The target was an ANTAR domain-containing protein from Streptomyces.

Target sequence: MADCLRKVAAGGLPLRECAEALGLDGLALLLASDTGLPEPLHLHGPLARPLEDLQLVHGEGPGWDAAQRGTTLFVPDLSAPAVTRWPGLTPAVQDLGVRAVFAFPMRIATVRIGALLGHRRAPGLMTPRQLRDARAFAGAAAHATLQRNGWLTDRAGLPFAAVHEATGALVERLGVSPEYALLRLRSHAFRHDRSLLDTARAVLGGGLDDV

Starting nanobody, numbered sequentially rather than by an antibody scheme: QVQLVESGGGLVQPGGSLRLSCVASGFDSGVIIAYIMGWFRQAPGKEREGLSRILVGFEDRTSYSDSVKGRFTISRDNAKNTVYLQMNSLKPEDTAVYYCARRDDDDIEGDDYDYWGQGTQVTVSS

This is the structural model for those sequences.
């Protein structure tokens, strides 16, 4: 972990190395947003993007809680019956094969930058050392975001750019708020068992009169 | 939804001791949240005063206001979902309603608390 933190201070972002040191199968670095919709800036692991897509479609999740509310939280076993916090999301994430999630806010003083969201296919806690190391990495990533903007400043290339464009198109077409336009887009994606990204692309292509 | 219930208040002579308890309920037991518990007090006609805070989650971190440092100690018992305030060397100016509060954040310096108990009266008089 010390080598990972040094690389972040030097302007790197070693997500694979950090995930390995933390015993995680994947990591997401999420940016807080004024729309309440966290944006994935960087992802590691094959399940990281599907996990972010599910949170976006359901409008809830550990990444959202950490990024927008500053909540640090852990779910050592998503299949446990006692897990009730995200009732729409939890079954879908289990179907994906994710069993544990660990969410850490990224902040500097009172300014919320985003969140670090880790996941694992195996249930269980992180060790106390891994938890301390993950907090340290989230803090270093927050500082790097503010001080070294070059690797985090290109929002046009973010994975959800089409979702933002489709939301804007629906705002103009329907005369509704951005929040309501996004809700309509999410509802349509959910009803048709499609990704939000594919639904957004269809809207931008001039389709989907029934949104 | 989290609920907080204080207990252990009462009447005590100057120089005496009390231990306040704050029991939390309504947790989602499948989700572990790092959070801050704080003890506050408010005497009649005065502003609410923060006394002590504990960050619960990773390694416990504590802080104290200057007015109680060295006399009061915050602690917790994870098995009982309980946070304590041990108050020693009590003075008449410690007379107030004491509140526990919880903040679902890991910034120990923040002041916006999400959940508040109903309060317990502490009276220090001879």
């Amino acid at each position: 972990m010390a080598d990972c933190l040094r690389k972040v201070a030097a302007g790197g972002l070693p997500l694979r190395e950090c995930a390995e040191a933390l015993g995680l199968d994947g990591l997401a670095l999420l940016l807080a947003s004024d729309t309440g919709l966290p944006e994935p800036l960087h992802l590691h692991g094959p399940l990281a993007r599907p996990l972010e897509d599910l949170q976006l479609v359901h409008g809830e999740g550990p990444g959202w809680d950490a990024a927008q509310r500053g909540t640090t939280l852990f779910v050592p076993d998503l299949s446990a019956p006692a897990v009730t916090r995200w009732p729409g999301l939890t079954p879908a994430v289990q179907d994906l094969g994710v069993r544990a999630v660990f969410a850490f806010p990224m902040r500097i003083a009172t300014v919320r930058i985003g969140a670090l969201l880790g996941h694992r296919r195996a249930p269980g806690l992180m060790t106390p050392r891994q938890l301390r190391d993950a907090r340290a990495f989230a803090g270093a990533a927050a500082h790097a975001t503010l001080q070294r903007n070059g690797w985090l400043t290109d929002r046009a290339g973010l994975p959800f750019a089409a979702v933002h464009e489709a939301t804007g198109a629906l705002v103009e077409r329907l005369g509704v708020s951005p929040e309501y336009a996004l809700l309509r887009l999410r509802s349509h994606a959910f009803r048709h068992d499609r990704s939000l990204l594919d639904t957004a692309r269809a809207v931008l292509g001039g389709g989907l009169d029934d949104v | 939804q989290v609920q907080l219930v204080e207990s252990g208040g009462g009447l005590v002579q100057p120089g005496g001791s009390l231990r306040l308890s704050c029991v939390a309920s309504g947790f989602d037991s499948g989700v572990i949240i790092a959070y801050i518990m704080g003890w506050f007090r408010q005497a009649p006609g005065k502003e609410r005063e923060g006394l002590s805070r504990i960050l619960v989650g990773f390694e416990d971190r504590t802080s104290y206001s200057d007015s109680v440092k060295g006399r009061f100690t915050i602690s917790r018992d994870n098995a009982k979902n309980t946070v304590y305030l041990q108050m020693n060397s009590l003075k008449p100016e410690d007379t107030a309603v004491y509140y526990c509060a919880r903040r679902d954040d890991d910034d120990i310096e923040g002041d916006d608390y999400d959940y508040w108990g109903q309060g317990t009266q502490v009276t220090v008089s001879s």

All structures and binding changes described here were computed predictions, not experimental observations.

Looked at D104E first. Predicted call: enhanced binding. In the binder's CDR3, Asp104 had only grazed target Arg69, Gly70 and Thr71. Glu104 formed salt bridges with target Arg69 and Arg85, plus a backbone hydrogen bond to Thr71. The extra methylene probably brought the negative charge within reach of the arginines. This variant became the template.

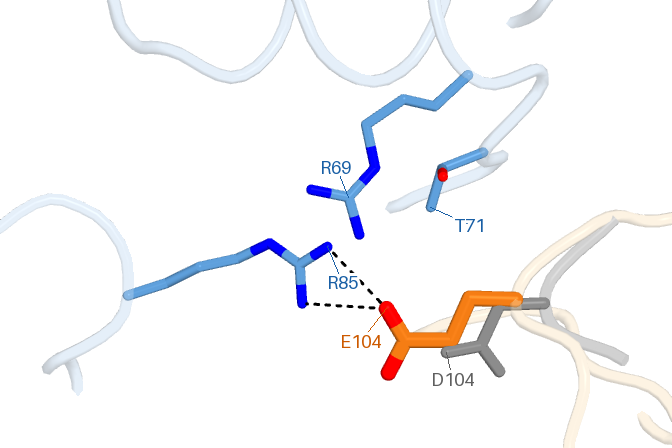
D104E beside target Arg69, Thr71 and Arg85, with the old side chain gray, the new one orange and target residues blue. Here and below, any dashes link polar atoms that lie close in one sampled model; the text counts only contacts that most of the models share.

The S29T variant was expected to bind about as well as the template. Serine and threonine at this CDR1 position both just brushed target Ala82, so the added methyl apparently had little to rest on. Ser29 stayed.

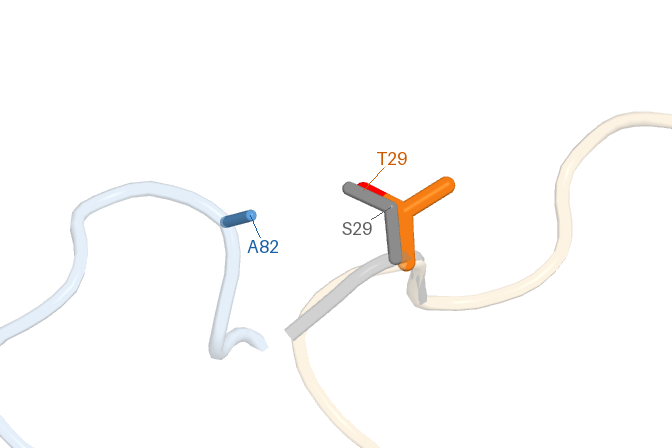
S29T beside target Ala82.

A34H/F58L was predicted to be a large improvement. In CDR1, His34 kept alanine's backbone hydrogen bond and packing with target Thr72 and also reached Phe74. In CDR2, Leu58 retained contact with target Phe74, Leu131 and Arg135 while trading Thr72 for Arg132. Binder Glu59 gained a salt bridge to target Arg135, and binder Asp106 lost its bridge to target Arg107. The larger and smaller replacements may have shared this patch better, though neither was tested alone. Both entered the template.

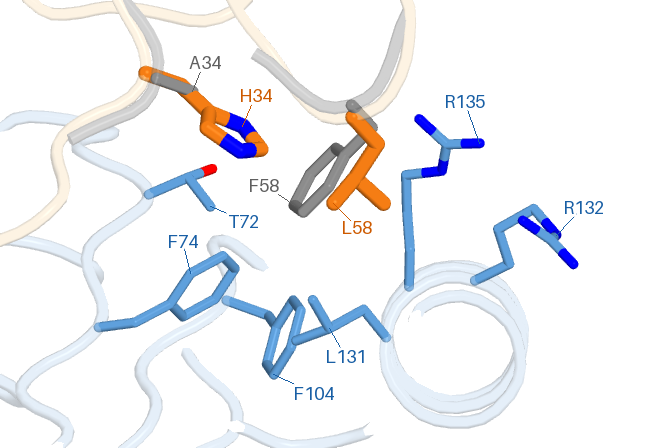
A34H/F58L among target Thr72, Phe74, Leu131, Arg132 and Arg135.

After D28Y/V31L/E104S, the binder showed a large loss in computed affinity relative to the template. Binder Asp28 had hydrogen-bonded to target Thr84 and the Arg85 backbone, binder Val31 had nestled against target Leu73, Val75 and Arg85, and binder Glu104 had paired with that arginine. The variant could not be placed reliably. Lost carboxylates or added bulk were plausible causes, and the changes were dropped.

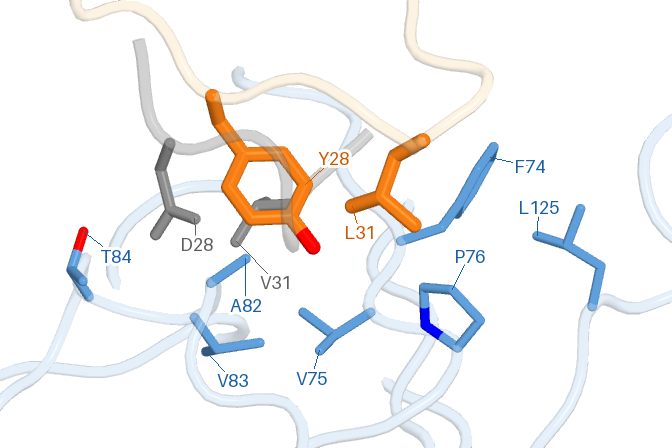
D28Y/V31L laid onto the template's pose, near target Val75, Val83 and Thr84.

Entry for D105Y: relative to the template, modelled binding deteriorated sharply. Asp105 in CDR3 had formed salt bridges with target Arg107 and Arg112, whereas the neutral tyrosine lay against Arg69. Binder Gly30 also lost its backbone hydrogen bond to target Ala82, and binder Glu59 its salt bridge. Aromatic packing seemed a poor substitute for charge pairing, and Asp105 was retained.

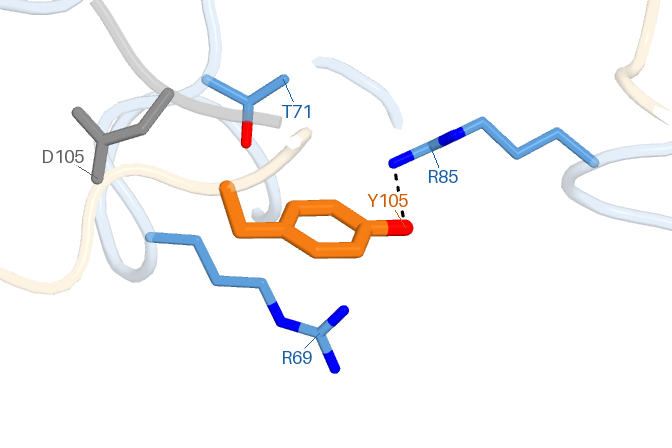
D105Y near target Arg69, Thr71 and Arg85, with the old binder laid onto the new pose.

D107L, within the binder's CDR3, had a neutral influence on predicted binding. Aspartate had skimmed target Arg107 and Thr110, while leucine settled against Thr110. Binder Glu59 lost its bridge to target Arg135, perhaps offsetting the new packing. The template stood.

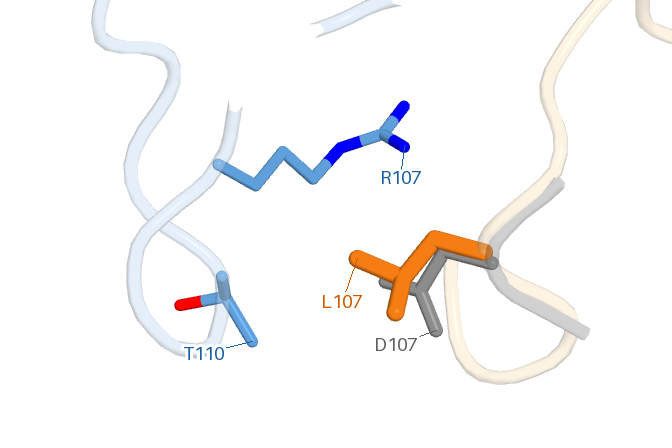
D107L beside target Arg107 and Thr110.

Looked at S29T again, on the current template. Predicted call: essentially no effect. Contact with target Ala82 remained marginal. A salt bridge appeared between binder Asp112 and target Arg112 without evident benefit, and the change was not kept.

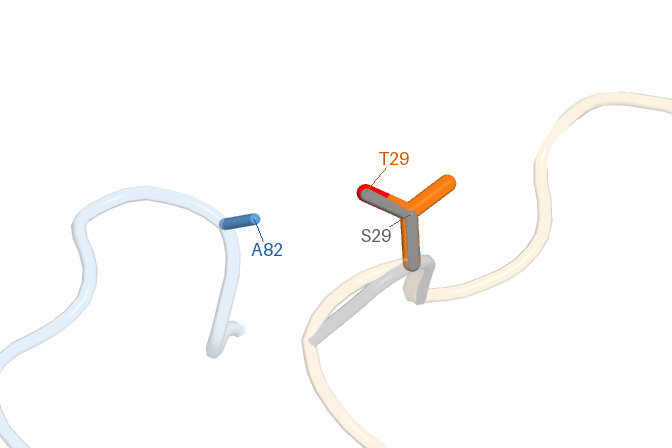
S29T and neighboring target Ala82.

The H34L variant was expected to bind less tightly than the template. Leucine preserved the backbone bond and packing with target Thr72 but missed Phe74. Binder Leu58 also came away from target Phe74, Arg132 and Arg135. New bridges from binder Asp106 to target Arg107 and Arg135 apparently did not compensate. The flat histidine ring may have helped organize this patch, and it stayed.

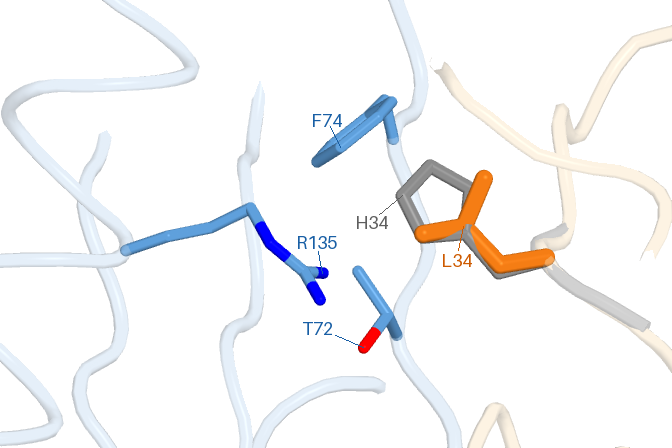
H34L with target Thr72, Phe74 and Arg135.

R103S was a predicted setback. Arg103 in CDR3 had sat near the like-charged target Arg112, and serine made no lasting contact, so relief of repulsion would have suggested a gain. The cost may have been indirect: binder Leu58 left target Phe74 and Arg135, and binder Glu59 lost its bridge, although binder His34 and Asp106 picked up target Arg135. Arg103 remained in the template.

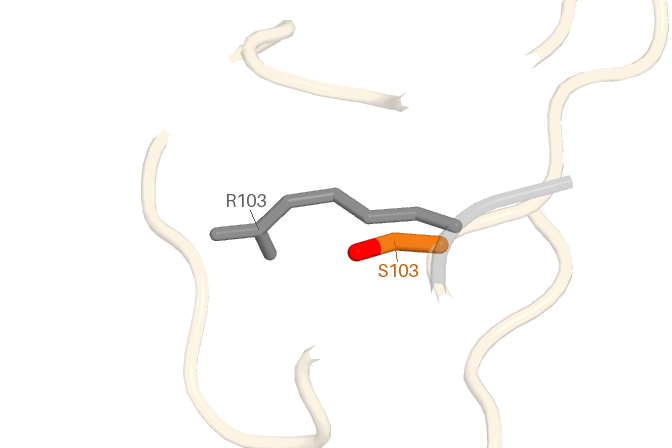
R103S, with no target residue close enough to draw.

After E104L/D107L, computed affinity fell far below the template's. Binder Leu104 gave up the salt bridge to target Arg85 and the backbone bond to Thr71, while binder Leu107 rested against target Arg107 and Thr110. CDR2 contacts also thinned. Since D107L alone had been neutral, losing the glutamate was the likelier cause. The pair was discarded.

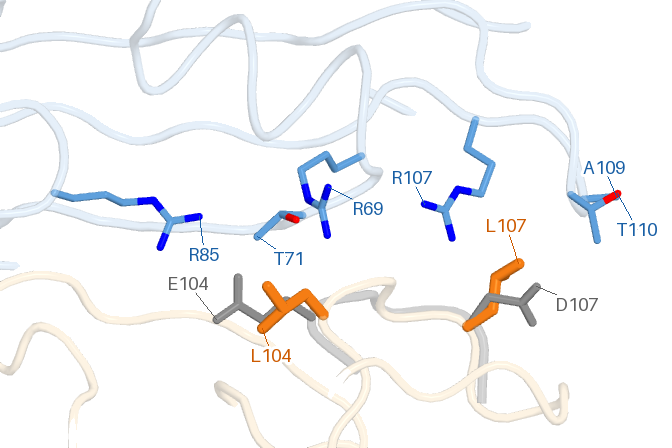
E104L/D107L with target Thr71, Arg85, Arg107 and Thr110.

Entry for G30A/H34V: predicted binding weakened against the template. In CDR1, Ala30 touched target Ala82 and Val83 but lacked glycine's backbone bond to Ala82. Binder Val34, like leucine before it, held target Thr72 and missed Phe74. Binder Leu58 and Glu59 lost contacts too. Either change could have been responsible, and neither was kept.

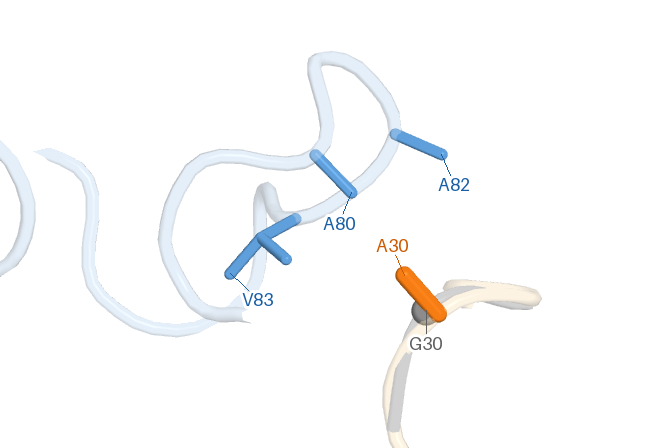
G30A beside target Ala80, Ala82 and Val83.

I36V/D60E/D107L, spread across the three CDRs, favored binding in the model. Binder positions 36 and 60 had no persistent target contact before or after. Binder Leu107 lay against target Arg107 and Thr110, which aspartate had only skimmed. Binder Arg103 was no longer near target Arg112, though binder Leu58 lost target Phe74. Given the neutral result for D107L alone, the conservative changes may have helped indirectly, but the contacts did not settle this. All three entered the template.

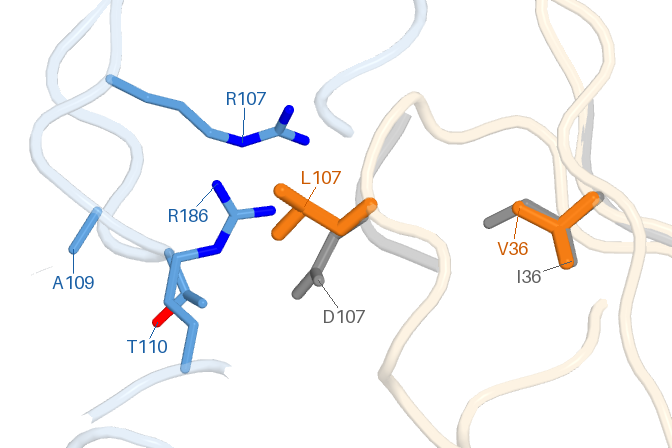
I36V/D107L with target Arg107, Ala109, Thr110 and Arg186, the old binder laid onto the new pose.

Looked at L58I/D111R. Predicted call: reduced binding. Binder Ile58 kept target Leu131 and Arg135 but lost Arg132, and binder Ile32 slipped off target Leu125. Position 111 in CDR3 made no stable contact with either side chain. Isoleucine's branching may have fitted the target helix poorly, or added positive charge may have been unwelcome near so many arginines. The template was unchanged.

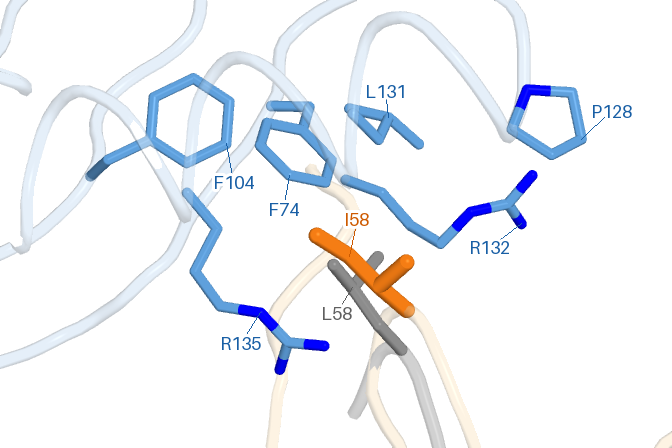
L58I among target Phe74, Leu131, Arg132 and Arg135.

The G30F/V31S variant was expected to bind far less tightly than the template. Binder Gly30 had bonded to the backbone of target Ala82, and binder Val31 had covered target Leu73, Val75 and Arg85. No dependable binding geometry emerged for the variant. A bulky ring might have distorted CDR1, while serine would offer less nonpolar surface. Both changes were set aside.

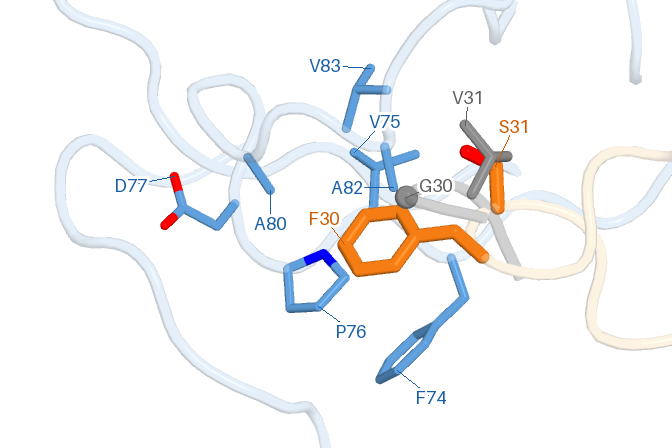
G30F/V31S near target Val75, Pro76, Ala82 and Val83.

H34A/L107D/I108P was predicted to be a major setback. Binder Ala34 kept the backbone bond to target Thr72 but lost the packing against Thr72 and Phe74. Binder Asp107 scarcely reached target Arg107 and Thr110, where leucine had rested. Binder Pro108, like isoleucine, had no consistent contact, though it may have constrained CDR3. Lost packing in both loops plausibly contributed, and the template stood.

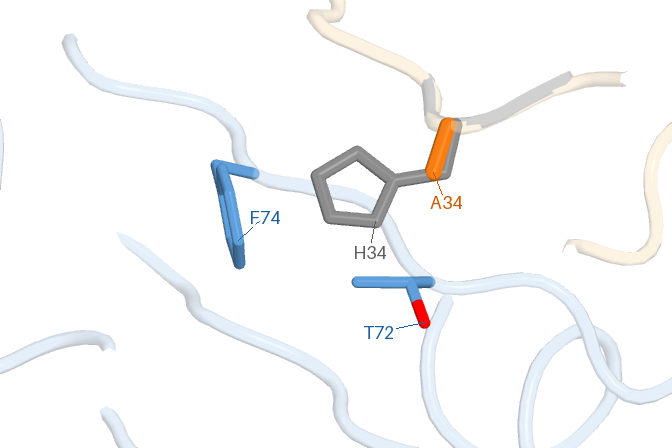
H34A beside target Thr72 and Phe74.

After D105W/E109Y, the binder showed a steep loss in predicted affinity and could not be positioned with confidence. Binder Asp105 had paired with target Arg107, whereas binder Glu109 had no regular partner. The result echoed D105Y and pointed toward the lost salt bridge, without clearing E109Y. Neither change was adopted.

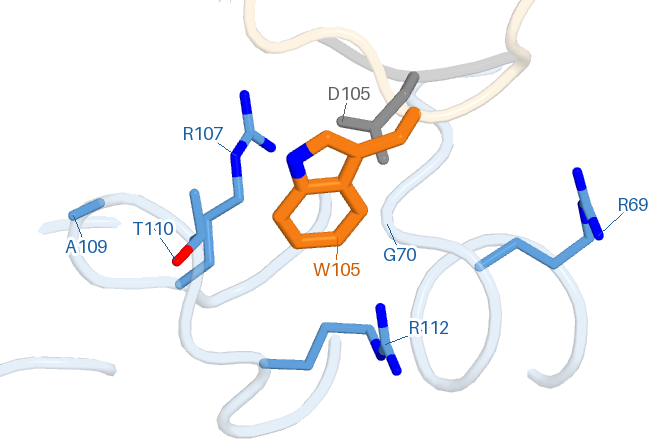
D105W near target Arg69, Arg107 and Arg112.

Entry for R61E/E104K: modelled binding deteriorated greatly relative to the template. Position 61 in CDR2 had no sustained target contact either way. Binder Lys104 lost the bridge to target Arg85 and only grazed Thr71, probably because its positive charge was repelled. Contacts from binder Gly30, Ile32 and Leu58 also dropped out. The variant was rejected.

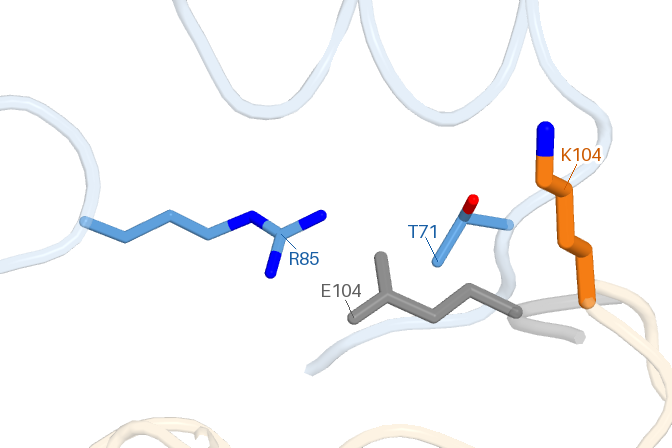
E104K beside target Thr71 and Arg85.

The best design carried A34H/I36V/F58L/D60E/D104E/D107L and was predicted to bind far better than the starting nanobody, with a confidently modelled interface.

Final sequence: QVQLVESGGGLVQPGGSLRLSCVASGFDSGVIIHYVMGWFRQAPGKEREGLSRILVGLEERTSYSDSVKGRFTISRDNAKNTVYLQMNSLKPEDTAVYYCARREDDLIEGDDYDYWGQGTQVTVSS

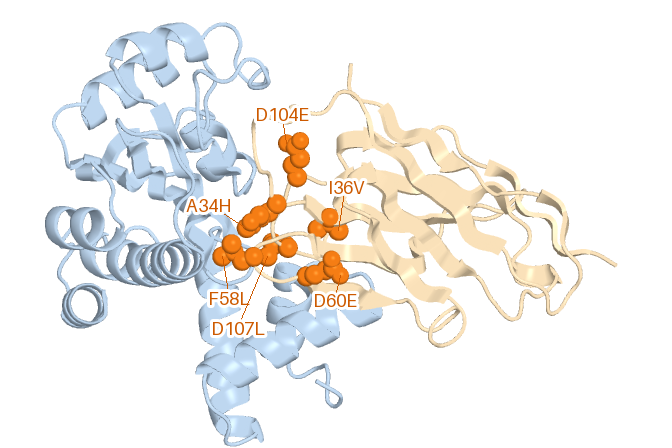
The final complex, with the target pale blue, the binder pale orange and side chains that differ from the start as orange spheres.

Overall, the predictions favored well-placed acids facing this target's arginines. Binder Glu104 reached target Arg85 where aspartate fell short, binder Asp105 paired with target Arg107, and binder Glu59 met target Arg135. Not every salt bridge signalled progress, as the one from binder Asp106 to target Arg107 often returned in poorer variants.

The predictions also favored a CDR1 hydrogen-bonded to the target backbone, with aspartate at 28, glycine at 30, aliphatic residues at 31 and 32, and a histidine at 34 that reached target Phe74. Binder leucines suited position 58, against the target helix, and position 107, against a target loop. Support for positions 28, 30, 31 and 58 and for a benefit at 107 came from combined changes, while 32 and 59 were never varied.

The predictions disfavored aromatics at binder position 105, aliphatic replacements for His34 and serine in place of Arg103. They also went against every combination that removed the negative charge at 104 or added bulk at 28 or 30.